# Mutating a minibinder against a Vitreoscilla DUF937 protein

The target was a DUF937 domain-containing protein from Vitreoscilla filiformis.

Target sequence: MASSPQAAQLLAQYLGQPSIGGLPKLTELFNAQGLGAILQSWLGQGGALPISAEQLQAVLGSDVIQAIASKVGIDPAQAVQTVMTLLPQAVQLLASGKEGESGVGGLLAQGLSLFGKS

Starting binder: HHHHLSEKEKRRIIREIRKTTKDLRKATGKYLESVDDYLKAKIDAAEATEKDGSQETKNKHALIRFENFAIMEHNLQDVLRPAIKLMKLYNELN

In silico complex, binder last:
């Protein structure tokens, strides 16, 4: 089943936040686990390689997985499976700079700053 | 905060406010529709899981909820942008 572009974009926006670190931090995390070839395969440097649930959890950590699960309203195990499906497209969006703005949080902060100026 | 606005400039700002208000109304409608879609996806997941509690069914519906949540978040951004623009335009006018 093809993922919706909004779903991959939401994941990319989340991973691209300064607190998460974007593609540079993901590259560091994948390499630290010995999984750099998988990440590079998603960027078009070979056939797309699969990632296991265990590998994904090791790369992202339980805190990131639980935050995604809580935000969306799904179980952490479901979040792992969902992220496995969406991550290749999300990585491509991050690499091309197409994840978009900071999302709802960034827009809310911008709106609040207008009240602080008045 | 703008001093000495001409009447021509005030009319331009008012026209922009009217256009932005229409954009906000339309975006709000799309957002509310996507909120309803997300809520329906939650109900569908519960019903489908009750009939078939397999992990495959659970994962399928989690992806659908994620997809609908992402559409809802995107539509909320489309509400917030014109809302912020209206605040700026009112500040410019006053």
């Amino acid at each position: 089943m093809a993922s919706s572009p909004q779903a991959a974009q939401l994941l990319a926006q989340y991973l691209g936040q300064p607190s998460i670190g974007g593609l540079p931090k993901l590259t560091e995390l994948f390499n630290a686990q010995g999984l750099g070839a998988i990440l590079q395969s998603w960027l078009g440097q070979g056939g797309a390689l699969p990632i296991s649930a265990e590998q994904l959890q090791a790369v992202l950590g339980s805190d990131v997985i639980q935050a995604i699960a809580s935000k969306v309203g799904i179980d952490p195990a479901q979040a792992v499976q969902t992220v496995m499906t969406l991550l290749p497209q999300a990585v491509q969006l991050l690499a091309s700079g197409k994840e978009g703005e900071s999302g709802v949080g960034g827009l809310l902060a911008q709106g609040l700053s207008l009240f602080g100026k008045s | 905060h703008h001093h000495h606005l001409s009447e021509k400039e005030k009319r331009r700002i008012i026209r922009e406010i009217r256009k932005t208000t229409k954009d906000l109304r339309k975006a709000t409608g799309k957002y509310l529709e996507s909120v309803d879609d997300y809520l329906k996806a939650k109900i569908d997941a519960a019903e489908a899981t009750e009939k078939d509690g397999s992990q495959e069914t659970k994962n399928k519906h989690a992806l659908i909820r994620f997809e609908n949540f992402a559409i809802m978040e995107h539509n909320l951004q489309d509400v917030l942008r014109p809302a912020i623009k209206l605040m700026k335009l009112y500040n410019e006018l006053n």

All structures and binding effects here were computed rather than measured.

## The middle of the binder's second helix

Following F69E+A70V+K88R, the predicted complex was far less stable than the baseline, the best design so far and initially the starting binder. F69 had covered target L10, K71 and V72, A70 had nestled against target Q6, A7 and L10, and K88 had reached target L114. The mutant had no reliable placement. Putting a charge against greasy residues, or crowding alanine's small space, may have been responsible.

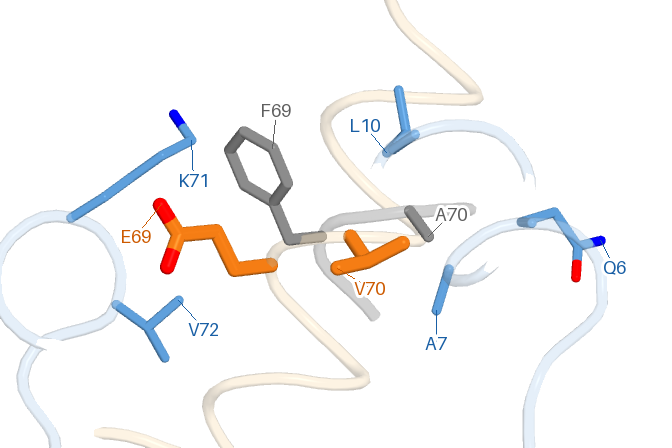
F69E and A70V near target Q6, A7, L10, K71 and V72, with old side chains gray, new ones orange and target residues blue. The close-ups each come from a single predicted structure, whose polar contacts are dashed; only those that persist from model to model count as bonds in the text.

Due to Y38M+R65S+R81H, the modelled interaction was undermined. Y38, in the first helix, and R65 had hydrogen-bonded to the backbones of target V72 and G73, respectively. M38 and S65 only grazed the target, and H81 lost arginine's contact with target L107. Elsewhere, binder L63 gained target T85, but F66, I71 and L76 each lost a partner, suggesting a wider loosening.

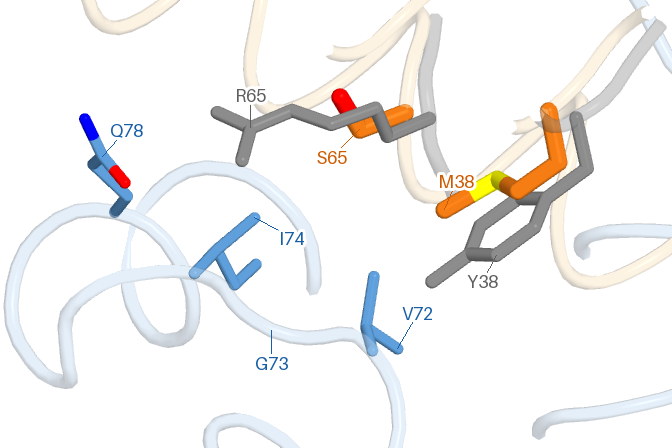
R65S and Y38M beside target V72, G73, I74 and Q78.

Y38F+F69W+L76E weakened predicted binding sharply. It removed Y38's hydrogen-bonding hydroxyl, enlarged the ring lying over target L10 and V72, and put a carboxylate where leucine had met target V104. With no dependable pose, these possible costs could not be separated.

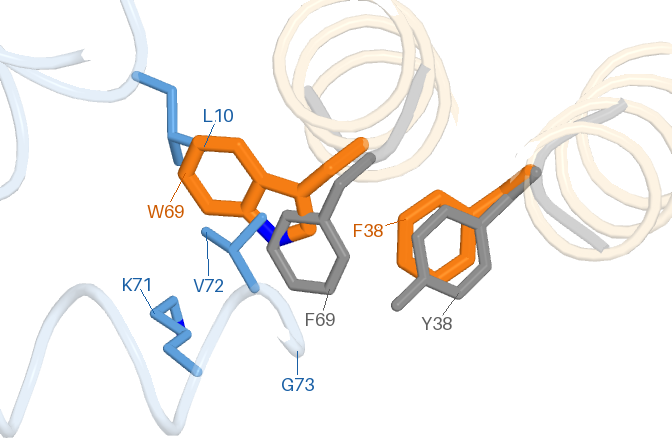
F69W and Y38F overlaid on the baseline pose, with target L10, K71, V72 and G73.

The R65T+F66Y+A70M mutant looked like a large step backward in the predictions. R65 had touched target G73 and I74, while F66 had sat among target A7, L10, V72, T82 and L86. The new arrangement was uncertain, but that largely nonpolar pocket might not accommodate a hydroxyl, and methionine needs much more room than A70 did.

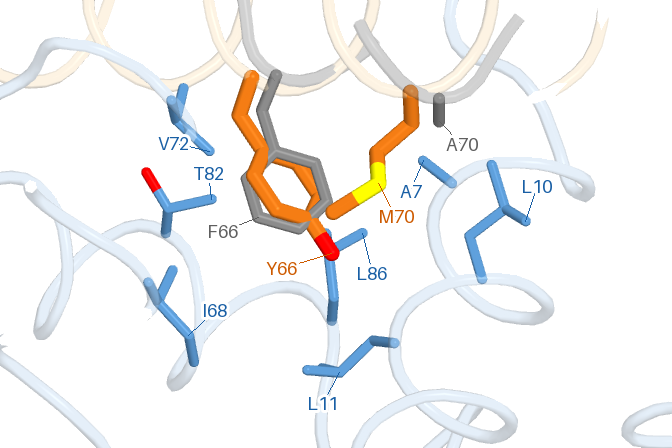
F66Y and A70M among target A7, L10, L11, I68, V72, T82 and L86.

The F66K+E73V+L76D variant was predicted to bind the target far worse, and could not be placed reliably. Charges replaced both the pocket-filling F66 and the leucine against target V104, while valine shortened the side chain that had reached target L10. Burying charges without partners is costly and was a likely cause.

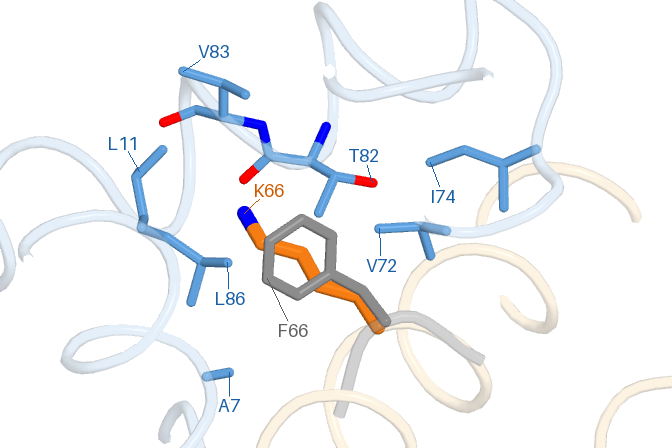
F66K overlaid on the baseline pose, with target A7, L11, V72, I74, T82, V83 and L86.

## Along the length of the binding face

Following N59F+E73D+L76D, the computed complex was much less stable. These second-helix positions had touched target Q81, L10 and V104, respectively, and no clear binding mode remained. Aspartate is short, charged and poor at forming helices, so it probably suited neither nonpolar contact. The effect of the bulky F59 was unresolved.

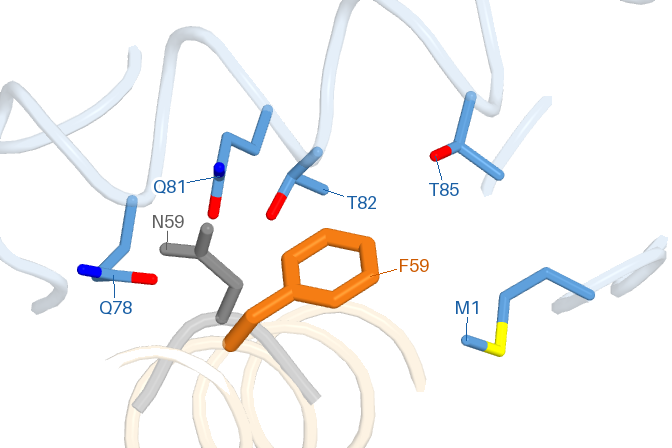
N59F near target M1, Q78, Q81, T82 and T85.

Due to K58H+H74P+R81W, the predicted interaction was severely undermined. K58 had brushed target Q78, H74 had rested on target Q6, and R81 had lain along target L107. The model gave no trustworthy replacement contacts. Proline was a natural suspect, since it breaks backbone hydrogen bonding within a helix.

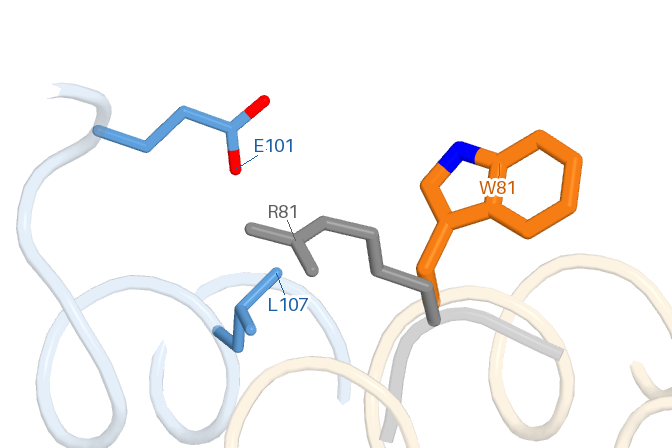
R81W overlaid on the baseline pose, with target E101 and L107.

F69L+I71L+I84K greatly weakened modelled binding, leaving the pose in doubt. Binder I71 had touched target Q6, and its replacement was chemically mild. However, leucine lacks F69's broad ring, and lysine brought charge to where I84 had fitted against the target helix at L107, Q110 and G111. Either could have spoiled the fit.

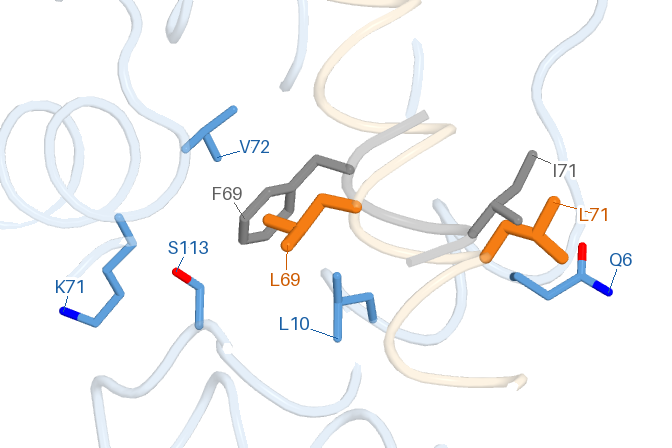
F69L and I71L near target Q6, L10, K71, V72 and S113.

The Y38L+F66V+L80W mutant looked like a major setback computationally, with no convincing docking. Leucine could not make Y38's bond to target V72, and valine probably underfilled the F66 pocket. Tryptophan may have overfilled the space L80 had occupied among target V104, L107 and L108.

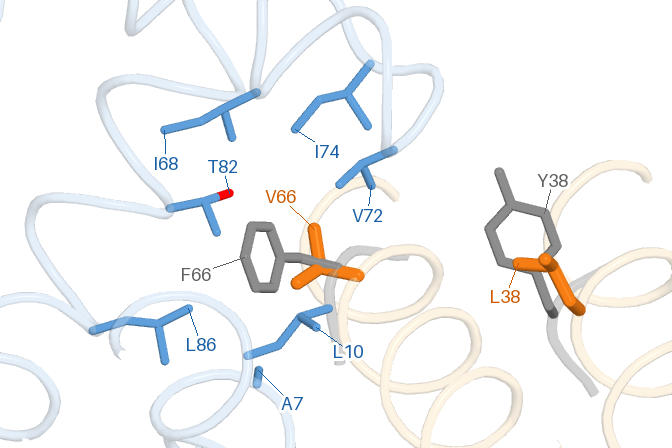
F66V and Y38L with target A7, L10, I68, V72, I74, T82 and L86.

The Y38W+N59K+I84S variant was expected to bind far worse. It gave up the tyrosine hydroxyl, put a charge beside target Q81, and left little side chain to cover target L107 and G111. Lost hydrogen bonding and nonpolar coverage were plausible causes, although no firm pose emerged to check them against.

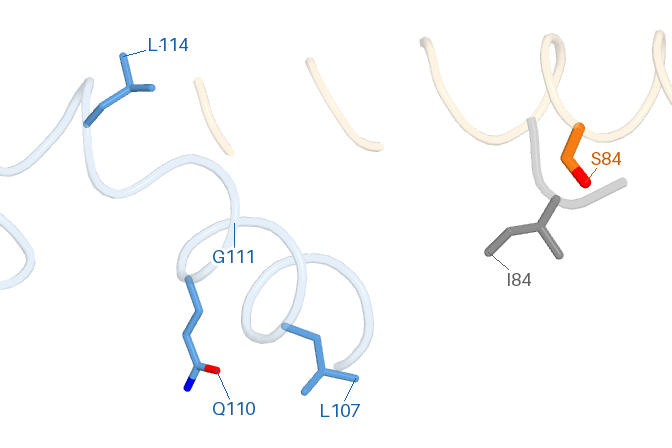
I84S facing target L107, Q110, G111 and L114.

## Around the target's Q6 and V104

Following I71V+Q77E, the predicted complex was more stable. Binder V71 still touched target Q6, and E77 kept glutamine's contacts with target G103, V104 and L107. Both mutations roughly preserved shape, and the unchanged partners did not explain the gain. This design became the baseline.

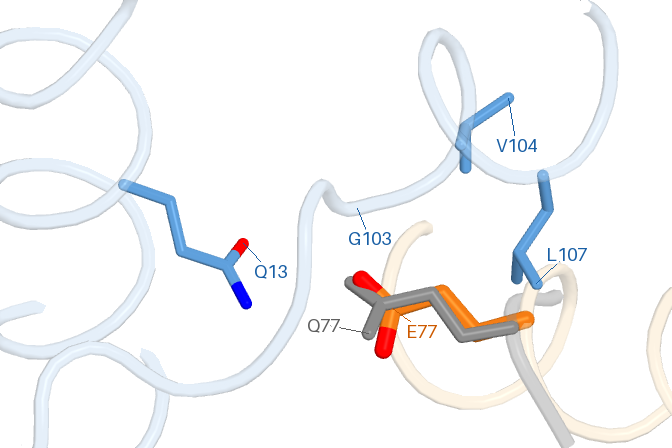
Q77E beside target Q13, G103, V104 and L107.

Due to A70N+E73W, the computed interaction was badly undermined, and the binder's position became uncertain. In the new baseline, E73 had touched target L10 and formed a salt bridge with target K71, which tryptophan could not replace. Asparagine also put a larger, polar group into alanine's place beside target A7 and L10.

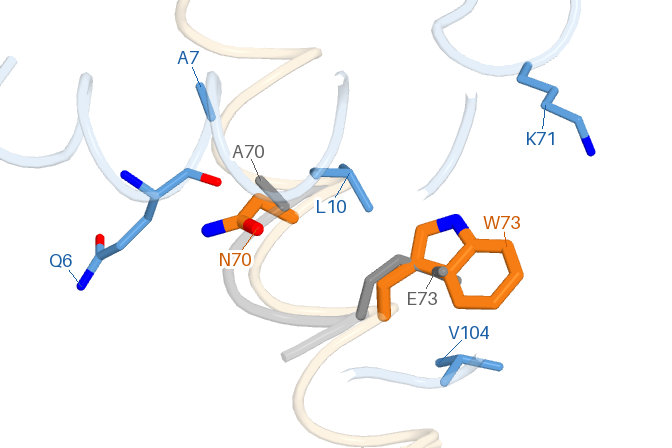
A70N and E73W near target Q6, A7, L10, K71 and V104.

A62E+F69I+E73D weakened predicted binding drastically and yielded no credible pose. A62 had sat against target I74 and Q78, probably with little room for glutamate. Isoleucine removed the ring over target L10 and V72, and aspartate may have been too short for E73's contacts.

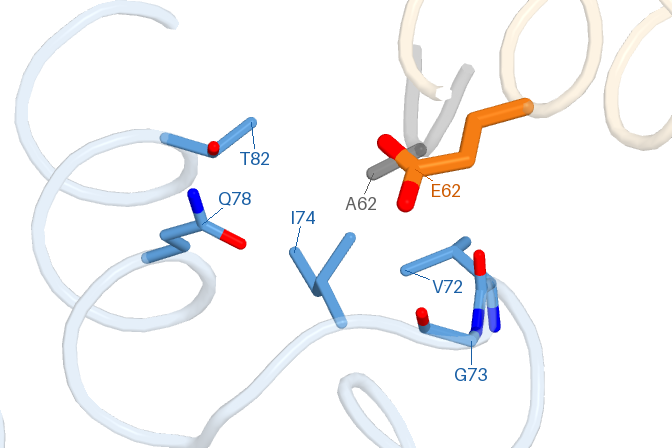
A62E near target V72, G73, I74, Q78 and T82.

The E67Q+A70K+E77F mutant looked like a large step backward in the model, which could not settle its placement. E67 had touched target S4, and phenylalanine added bulk where E77 met target G103, V104 and L107. Lysine, like the other replacements for A70, was bigger than alanine, consistent with a cramped site, though never tested alone.

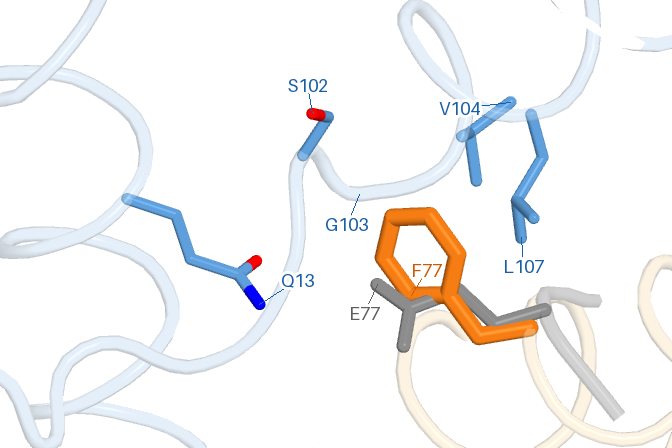
E77F overlaid on the baseline pose, with target Q13, S102, G103, V104 and L107.

## Around the target's I74, D75 and Q78

The T49K+Q55E+R65T variant was predicted to bind the target better. Neither T49, in the first helix, nor Q55, in the second, had made steady contact. Now K49 formed a salt bridge with D75 in a target loop, and E55 and binder N59 hydrogen-bonded to target Q78. T65 still touched target I74 but lost arginine's bonds to target G73 and Q78.

The new polar links may have outweighed that loss. R65T had also appeared in a much poorer design, so its companions evidently mattered. All three mutations joined I71V+Q77E in the baseline.

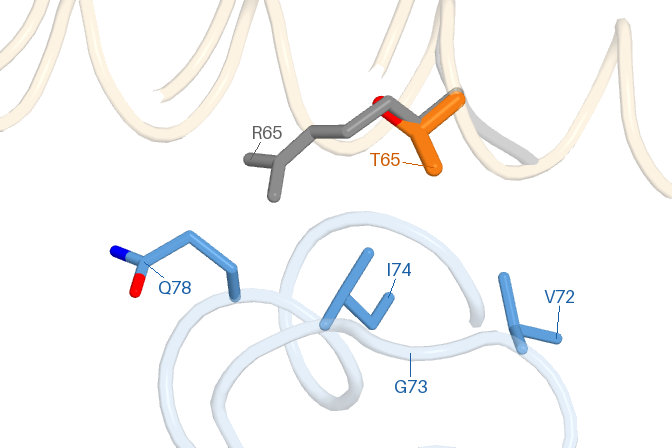
R65T beside target V72, G73, I74 and Q78.

Following A62N+E67S, the modelled complex was far less stable. N62 kept target I74 and hydrogen-bonded to the backbone of target D75, but lost alanine's contact with target Q78. Binder N59's bond to that glutamine also disappeared. S67, like E67, only skimmed the target. Binder L63 gained target T85 and L86, and F66 gained target I68, so the larger residue at 62 may have shifted the helix unfavorably. The baseline was kept.

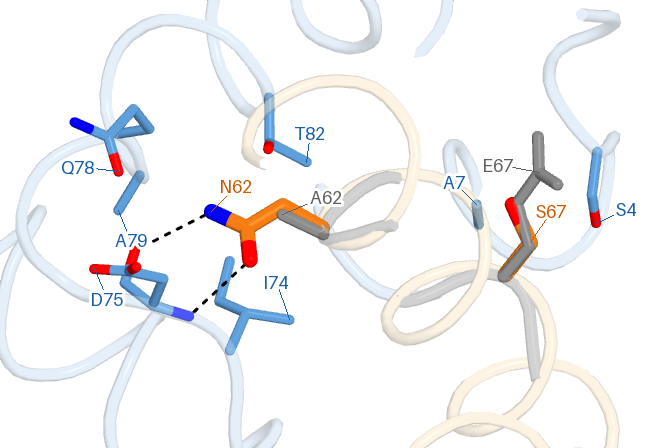
A62N and E67S with target S4, A7, I74, D75, Q78, A79 and T82.

## What the target wants from a binder

The best design carried T49K+Q55E+R65T+I71V+Q77E. It was predicted to bind far better than the starting binder, with a confidently modelled interface.

Final binder: HHHHLSEKEKRRIIREIRKTTKDLRKATGKYLESVDDYLKAKIDAAEAKEKDGSEETKNKHALITFENFAVMEHNLEDVLRPAIKLMKLYNELN

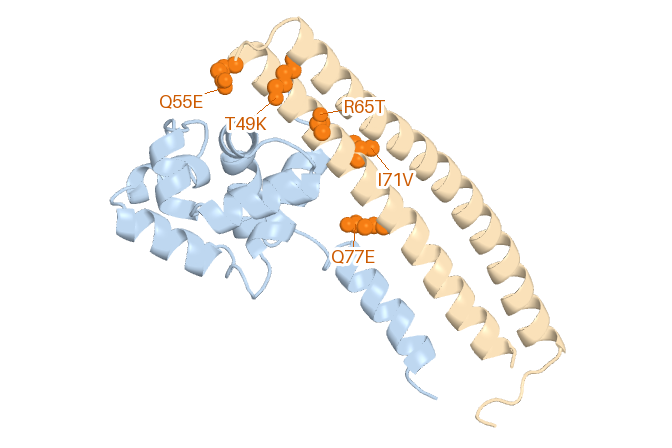
The final complex, with the target pale blue, the binder pale orange and the side chains that differ from the start as orange spheres.

The predictions favored a long helix with a nonpolar face: phenylalanines at binder positions 66 and 69 against target L10 and V72, flanked by small alanines at 62 and 70. Farther along, binder L76, L80, I84 and M87 covered the target helix from V104 to F115.

Around that core, they favored polar partners: binder Y38 for the backbone of target V72, K49 for target D75, and E55 and N59 for target Q78. Binder R81 also paired with target E101 in the final model.

They disfavored designs that enlarged the alanines, replaced the phenylalanines or Y38, put charges at binder 76 or 84, or inserted proline mid-helix. Because mutations always came in groups, these preferences remained inferences about individual positions.